An antibody Fv against a Parvarchaeum OB-fold protein

The binder covers a patch of beta strands and adjoining loops, where hydrophobic side chains lie among acidic and basic ones. This surface belongs to a Parvarchaeum protein annotated as nucleic acid binding OB-fold, tRNA/helicase-type, and the sequence may be just one domain of it. Every structure and every effect on binding here comes from a computer model's assessment of the interface, not from measurement.

Target: MENQIIEDTSITEIKEDNSRIRIVGKVISFDDKTGIFELEDGDSRITCMSNLVSLSIKPLDLVLVTGRAISADSAFEIRADSVQSININDYTNYNKYLKIRRELTSNGS

Starting design: VH: QVQLKESGPGLVAPSQSLSITCTVSGFSLTRYSIHWVRQPPGKGLEWLGIIFRAGGASYDSALMSRLSISKDNSKSQVFLKMNSLQSTDTAMYYCASSDSGTSNAMDYWGQGTLVTVSA VL: DVLMTQTPLSLPVSLGDQASISCRSSQILGNEDYNKFLEWYLQKPGQSPKLLIYKASKRASGVPDRFSGSGSGTDFTLKISGVEAEDLGVYYCFQSLYFPRTFGGGTQLEIK

Folding the sequences together gives this model.
Amino acid sequence: MENQIIEDTSITEIKEDNSRIRIVGKVISFDDKTGIFELEDGDSRITCMSNLVSLSIKPLDLVLVTGRAISADSAFEIRADSVQSININDYTNYNKYLKIRRELTSNGS
Amino acid sequence: QVQLKESGPGLVAPSQSLSITCTVSGFSLTRYSIHWVRQPPGKGLEWLGIIFRAGGASYDSALMSRLSISKDNSKSQVFLKMNSLQSTDTAMYYCASSDSGTSNAMDYWGQGTLVTVSA
Amino acid sequence: DVLMTQTPLSLPVSLGDQASISCRSSQILGNEDYNKFLEWYLQKPGQSPKLLIYKASKRASGVPDRFSGSGSGTDFTLKISGVEAEDLGVYYCFQSLYFPRTFGGGTQLEIK
Repeated sequence: MENQIIEDTSITEIKEDNSRIRIVGKVISFDDKTGIFELEDGDSRITCMSNLVSLSIKPLDLVLVTGRAISADSAFEIRADSVQSININDYTNYNKYLKIRRELTSNGS
Repeated sequence: QVQLKESGPGLVAPSQSLSITCTVSGFSLTRYSIHWVRQPPGKGLEWLGIIFRAGGASYDSALMSRLSISKDNSKSQVFLKMNSLQSTDTAMYYCASSDSGTSNAMDYWGQGTLVTVSA
Repeated sequence: DVLMTQTPLSLPVSLGDQASISCRSSQILGNEDYNKFLEWYLQKPGQSPKLLIYKASKRASGVPDRFSGSGSGTDFTLKISGVEAEDLGVYYCFQSLYFPRTFGGGTQLEIK
């Protein structure tokens, strides 16, 4: 596994199976027995699974998730490698960054 | 339009396993999550678990050692399996759908199937 | 698990009255006006439950205006203005933020 670049993205922009991604969102459910949680980013949601031994998150936390997008029957799920709590300023700034990046990509095409 | 229908065994002996099938139509299991809910006679509703559209599952804490939820997207079927049945597992069993991309609410419900656990 | 406490357990009413049902959760169910993880269901006698209210205050499709939901944090209320015979049954609140999902104990709405 060489040259896998972590891509900053959003739920609706995930396109490739097994891609390495980084995304922000709000935890809207967390099952601490299985490590399954749901992540909300804007008006979209995605299921995440983490096998981290001590995942210290709770519902409504804002988080930065790094992991792999796994495709299953035309839906994506995130296999999380890292989940980091962030504050509202970081969340807002990350979303501004993604918006600017989309505009630059759209204008450059 | 949207329909869910549960099919179960009716009567089951204690210590045996329960298998119930939820057959759905009018929507795709790749877009909707399916919940299982039960209701013992004369009692309230109990949430049992969910299977997410991508196939992961979460369960009630007290029952998770005995529960398994799985699905077959191509057959539009969701399966509930519960082991080591006791008389307290007698209930009406429902499946219900949520549009997991937009809401956690269970907006469509099956008619339910009664399962009686009797010695 | 999140405990959901409904009051009253039984609510006798006359037709045309206003009914009010309380639901309290042991955990906060959302911190935004439009994204609260509290639902209300009605189960009429002999029927499956039916969604009435989602996100604490939004009426599901086909639900009459006489049903209104409100509340925030841990305290939620369902109100029915002008109760009709078709409104009779058991009302359940449900939290959809935490796993496991949990129902309240139910409130039976019945004619005096």

Numbering is sequential along each chain, with no antibody numbering scheme. Binder residues are marked heavy or light, and unmarked residues are the target's. Each round is compared with the parent sequence, the best design up to that point.

1. Which is predicted to bind more tightly, the parent sequence or a variant with glycine in place of heavy Ser58 and phenylalanine in place of heavy Tyr59? The parent sequence, which stays. Heavy Ser58 in CDR-H2 hydrogen-bonds to Asp31, which glycine only grazes. Either ring at heavy 59 hardly reaches Asp31. The lost bond is a plausible cause, though the substitutions are not separated.

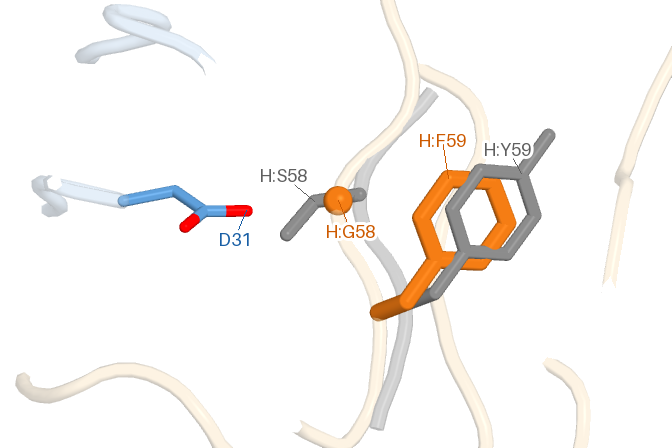
Glycine in place of heavy Ser58 and phenylalanine in place of heavy Tyr59 near Asp31, with old side chains gray, new ones orange and target residues blue. In every panel, a dashed line is a polar contact in that particular model; some don't hold up in repeat predictions, and the text doesn't count them.

2. What would you anticipate from aspartate in place of light Leu97 and isoleucine in place of light Arg101? A large decline in predicted binding, so both are dropped. In CDR-L3, light Leu97 rests against Ile28, Pro59 and Leu60, while light Arg101 bonds to Ser29 and forms a salt bridge with Glu38. The variant cannot be placed reliably, but charging a hydrophobic contact and removing a salt bridge could each be costly.

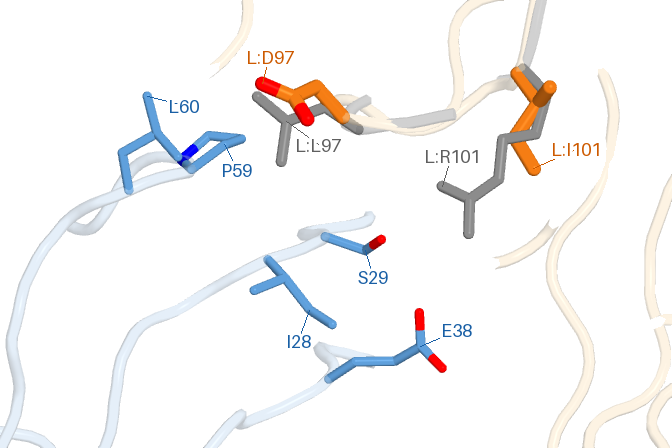
Aspartate in place of light Leu97 and isoleucine in place of light Arg101, overlaid on the earlier pose with Ile28, Ser29, Glu38, Pro59 and Leu60.

3. Is leucine in place of heavy Gly56 good or bad for binding? Good, by prediction, and it joins the parent sequence. The CDR-H2 glycine only brushes Glu77, whereas leucine lies against Ile36, Thr47, Met49 and Glu77. Covering this largely nonpolar patch apparently outweighs heavy Phe52 losing Ile36 and light Phe99 losing Phe30.

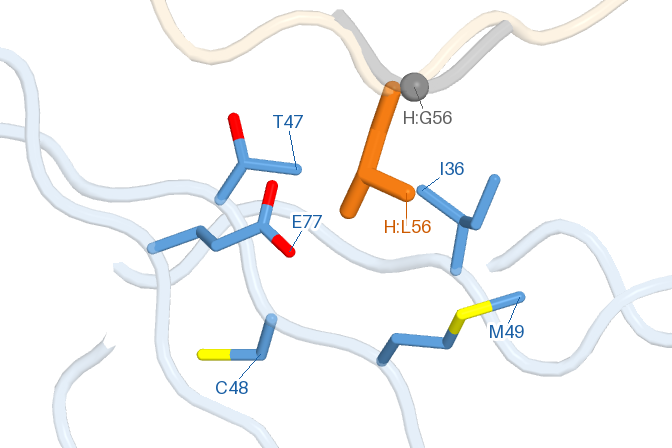
Leucine in place of heavy Gly56, with Ile36, Thr47, Cys48, Met49 and Glu77.

4. Will the target be held less tightly with tyrosines in place of heavy Ala54 and light Phe37? Yes, the model predicts so, and neither is kept. Heavy Tyr54 extends alanine's contacts with Ala75 and Glu77 to Ala72 and Phe76. Light Tyr37 keeps Ile28 and adds hydrogen bonds to Lys26 and Glu40. However, heavy Arg53 loses its bond to the Arg45 backbone and heavy Leu56 leaves Thr47, suggesting that CDR-H2 is displaced.

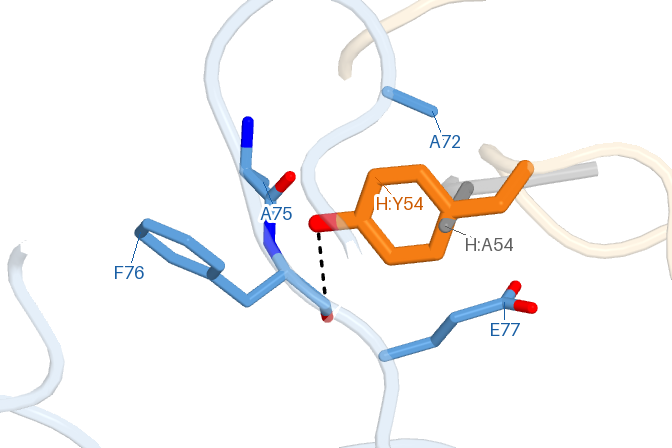
Tyrosine in place of heavy Ala54, with Ala72, Ala75, Phe76 and Glu77.

5. Does lysine in place of heavy Ala54 make the binder stick better? No, predicted binding is far worse, and alanine stays. Lysine retains Ala75 and Glu77 and reaches Ala72, but forms no salt bridge. The contacts show little damage, so the cost of partly burying a long, charged side chain is only a possible explanation.

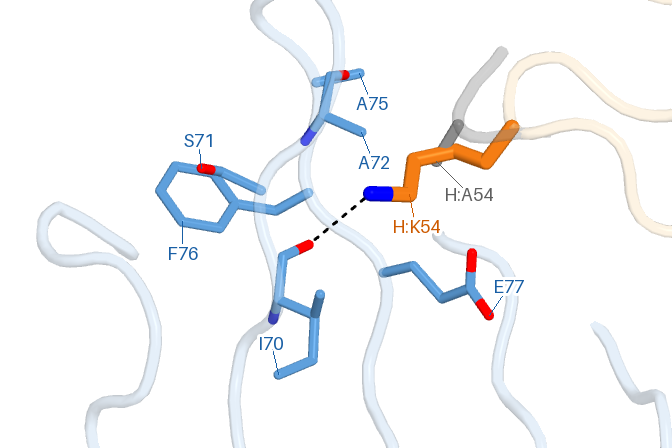
Lysine in place of heavy Ala54, with Ile70, Ser71, Ala72, Ala75, Phe76 and Glu77.

6. Should we expect an improvement from proline in place of heavy Thr102? No, expect no meaningful change, and threonine stays. This CDR-H3 residue has no lasting contact with the target. With proline its backbone hydrogen-bonds to Arg45, which seems to add little.

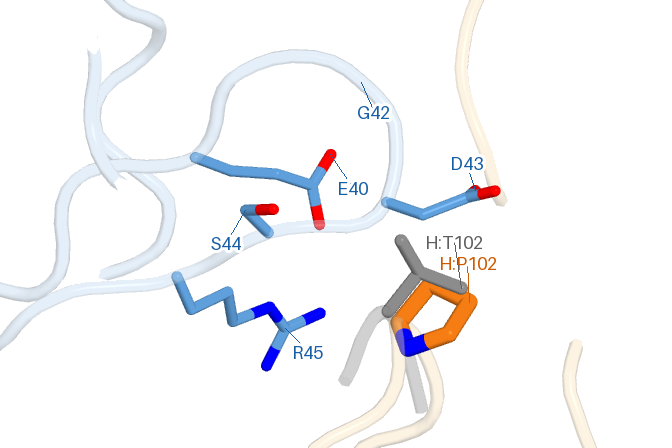
Proline in place of heavy Thr102, with Glu40, Gly42, Asp43, Ser44 and Arg45.

7. Compare threonine in place of light Phe99 with the parent sequence: which should bind more tightly? They look equivalent in the prediction, so the parent sequence stands. The CDR-L3 ring lies against Ser29 and Asp31. Threonine keeps Asp31 and hydrogen-bonds to the Ser29 backbone, perhaps an even trade of packing for a polar bond.

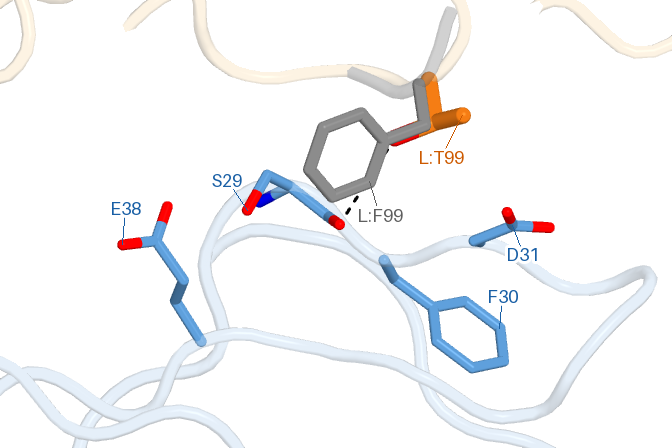
Threonine in place of light Phe99, with Ser29, Phe30, Asp31 and Glu38.

8. What outcome would you expect from arginine in place of heavy Ala54? A steep decline in predicted binding, and it is discarded. Arginine forms a salt bridge with Glu77 and bonds to the Ser71 backbone, but gives up Ala75 and approaches the positive Arg79. Heavy Arg53 and heavy Asn73 lose hydrogen bonds, and heavy Leu56 loses Thr47. Taken with lysine and tyrosine, this suggests the site suits a small residue.

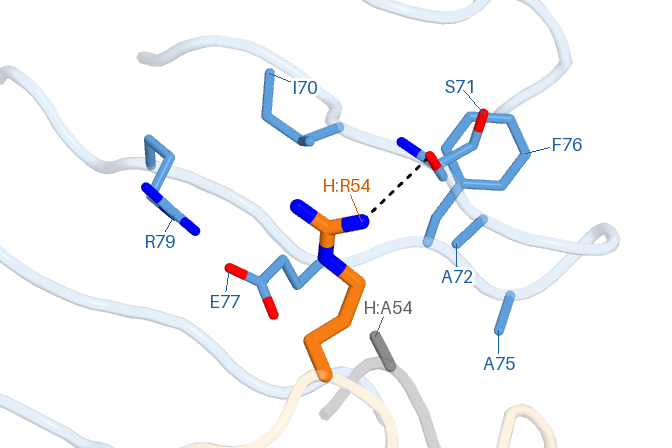
Arginine in place of heavy Ala54, with Ile70, Ser71, Ala72, Ala75, Phe76, Glu77 and Arg79.

9. Are glutamate in place of light Tyr34 and methionine in place of light Tyr98 good or bad for binding? Neither, as modelled, and the pair is left behind. In CDR-L1, glutamate gives up tyrosine's contact with Lys26. In CDR-L3, methionine keeps Pro59 and adds Phe30. Gains and losses may cancel, or both positions may be tolerant.

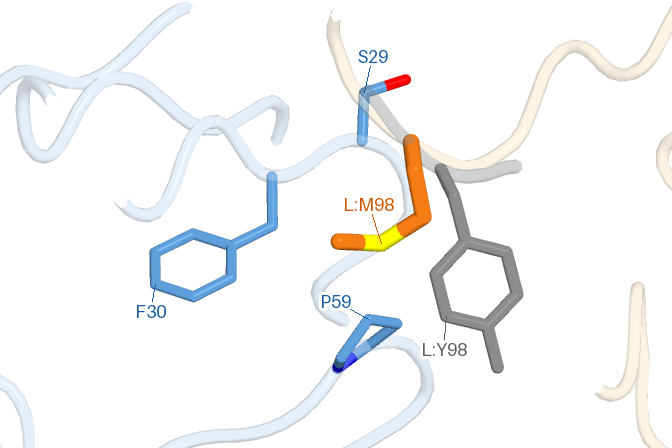
Methionine in place of light Tyr98, with Ser29, Phe30 and Pro59.

10. Will lysine in place of light Tyr34 loosen the hold on the target? No, predicted binding is about equally tight, and tyrosine stays. Lysine loses the contact with Lys26 and finds no stable partner, so that contact probably contributes little.

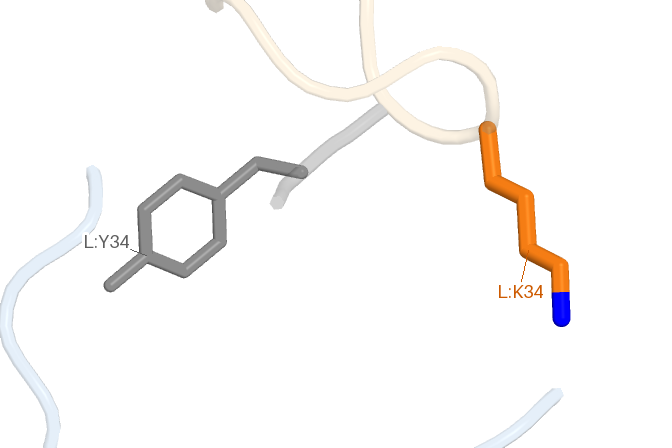
Lysine in place of light Tyr34, with the old binder overlaid on the new pose and no target residue near enough to draw.

11. Do leucine in place of heavy Phe52 and glutamine in place of light Phe37 help the binder stick? No, predicted binding is worse, and both rings stay. Leucine keeps Thr47 but loses Glu38, while glutamine keeps Ile28 and adds a hydrogen bond to Arg45. Heavy Ala54 also slips off Ala75, and heavy Leu56 off Thr47. Poorer packing may be responsible, but neither substitution can be singled out.

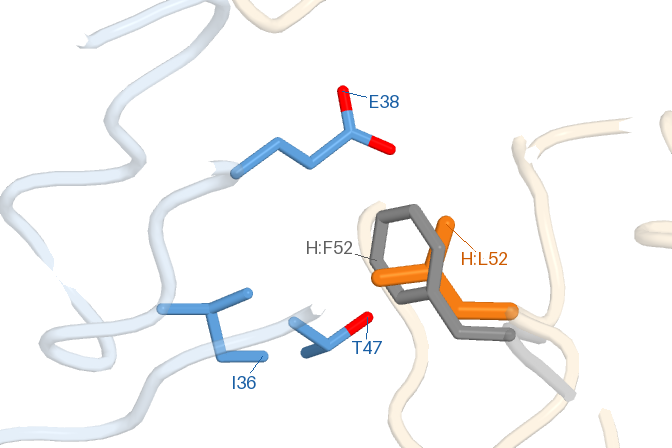
Leucine in place of heavy Phe52, with Ile36, Glu38 and Thr47.

12. If we introduce leucine in place of light Phe99, should the binder improve? Yes, an improvement is expected, and this becomes the parent sequence. Leucine keeps Ser29 and Asp31, adds packing against Phe30, and bonds to that residue backbone to backbone. Heavy Ser61 also hydrogen-bonds to Lys33. Leucine may fit this loop better than the flat ring while offering more nonpolar surface than threonine.

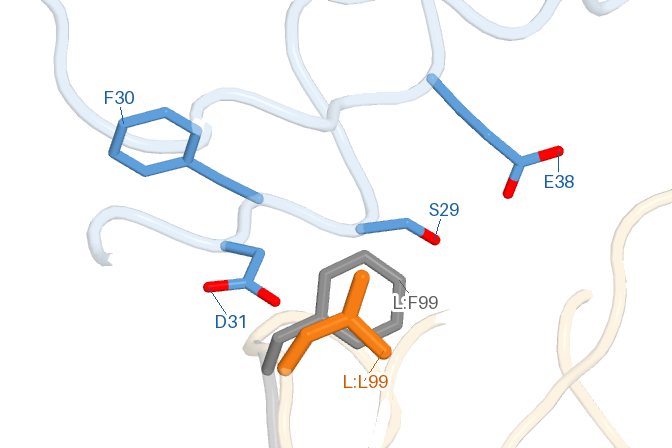
Leucine in place of light Phe99, with Ser29, Phe30, Asp31 and Glu38.

13. Which is predicted to bind more tightly, the parent sequence or a variant with asparagine in place of heavy Thr102? Neither, so the parent sequence is unchanged. Both small polar side chains merely skim Asp43 and Arg45, leaving little to gain or lose.

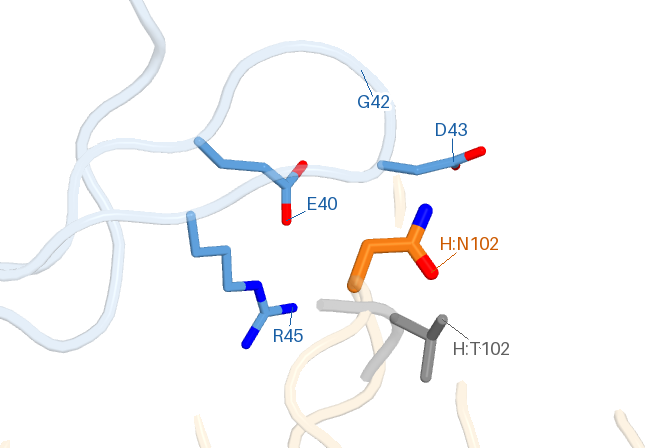
Asparagine in place of heavy Thr102, with Glu40, Gly42, Asp43 and Arg45.

14. What would you anticipate from asparagine in place of heavy Thr102 together with threonine in place of light Ser96? An improvement in predicted binding, and both are carried forward. The asparagine has no lasting contact. Light Ser96 in CDR-L3 scarcely meets Ser29, but the backbone of threonine hydrogen-bonds to it. Light Tyr34 and light Lys36 engage Glu40, and heavy Asn104 trades its Arg45 bond for packing. Since asparagine alone is neutral, threonine probably drives the gain, perhaps by steadying the loop, though the two could cooperate.

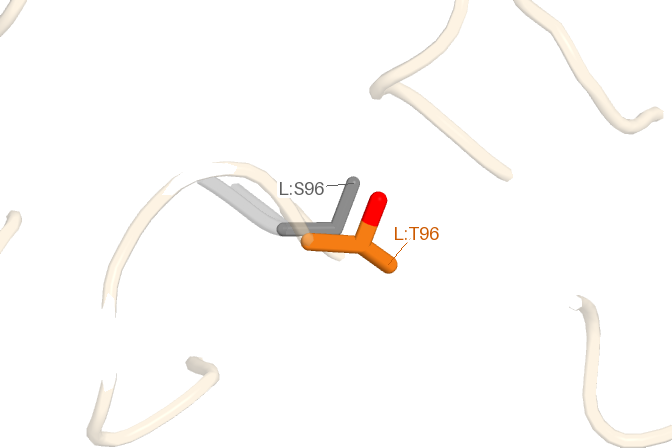
Threonine in place of light Ser96, with no target residue close enough to draw.

15. Are aspartates in place of light Gly30 and light Arg101 good or bad for binding? Very bad, by prediction, and both are dropped. Either residue at light 30 only grazes Leu60. Light Asp101 loses arginine's bonds to Ser29 and Glu38. Removing that salt bridge likely costs more than is gained by ending the repulsion with Arg45, although the other aspartate may contribute.

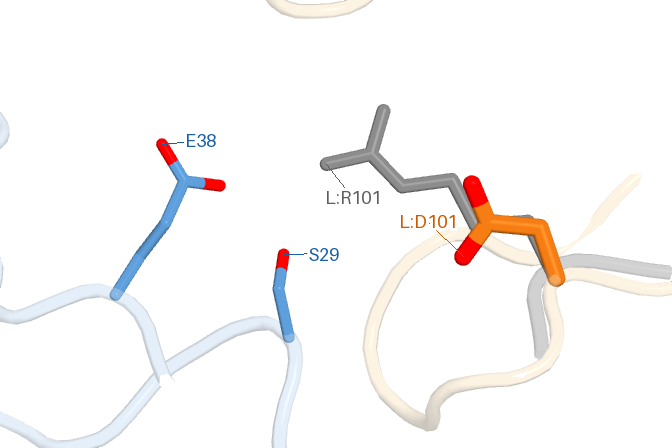
Aspartate in place of light Arg101, with Ser29 and Glu38.

16. Will the target be bound less tightly with aspartate in place of light Tyr34? No, about equally tightly in the model, and tyrosine is retained. By now it touches Lys26 and Leu60 and hydrogen-bonds to Glu40. Aspartate exchanges these for a salt bridge with Lys26. As with glutamate and lysine, the position appears forgiving.

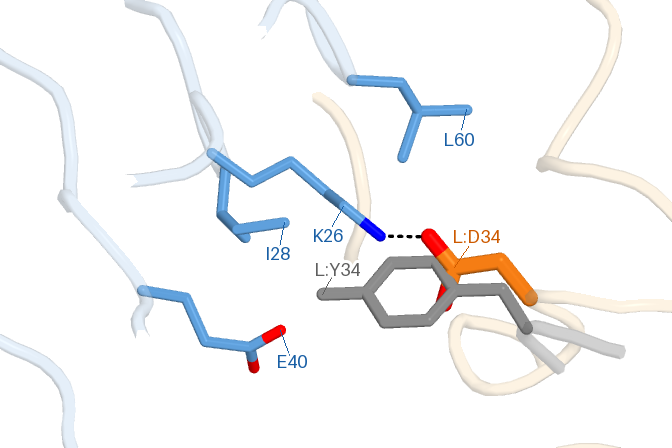
Aspartate in place of light Tyr34, with Lys26, Ile28, Glu40 and Leu60.

The best design overall comes from round 14 and differs from the start by heavy Leu56, heavy Asn102, light Thr96 and light Leu99. It is predicted to bind far better than the starting design, and its interface is modelled with confidence.

Final design: VH: QVQLKESGPGLVAPSQSLSITCTVSGFSLTRYSIHWVRQPPGKGLEWLGIIFRAGLASYDSALMSRLSISKDNSKSQVFLKMNSLQSTDTAMYYCASSDSGNSNAMDYWGQGTLVTVSA VL: DVLMTQTPLSLPVSLGDQASISCRSSQILGNEDYNKFLEWYLQKPGQSPKLLIYKASKRASGVPDRFSGSGSGTDFTLKISGVEAEDLGVYYCFQTLYLPRTFGGGTQLEIK

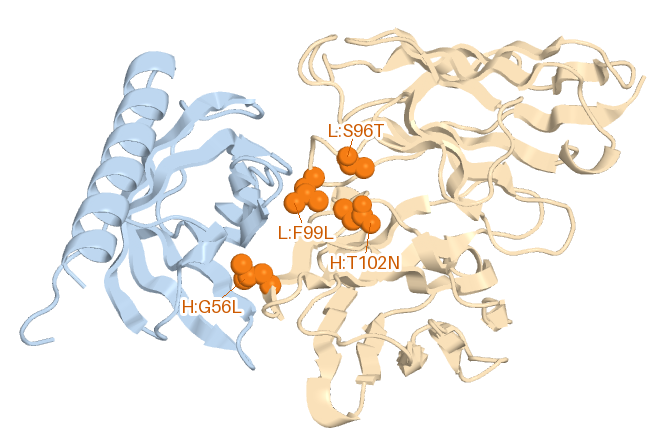
The final complex, with the target pale blue, the binder pale orange and side chains that differ from the start as orange spheres.

Against this target, the predictions favor an interface carried by CDR-H2 and CDR-L3. In the heavy chain, they favor leucine at 56 over Ile36, Thr47 and Met49, and a small residue at 54 beside Ala75 and Glu77. In the light chain, they favor leucine at 99 and probably threonine at 96, along the Ser29 to Asp31 loop.

Paired substitutions give less direct support for keeping light Arg101 opposite Glu38, hydrophobic light Leu97 against Ile28, Pro59 and Leu60, heavy Ser58 as a donor to Asp31, and the rings of heavy Phe52 and light Phe37. Heavy 102 and light 34 tolerate every replacement tried. The predictions argue against long basic residues at heavy 54, against giving up the Glu38 salt bridge, and against gaining polar bonds at the expense of existing packing.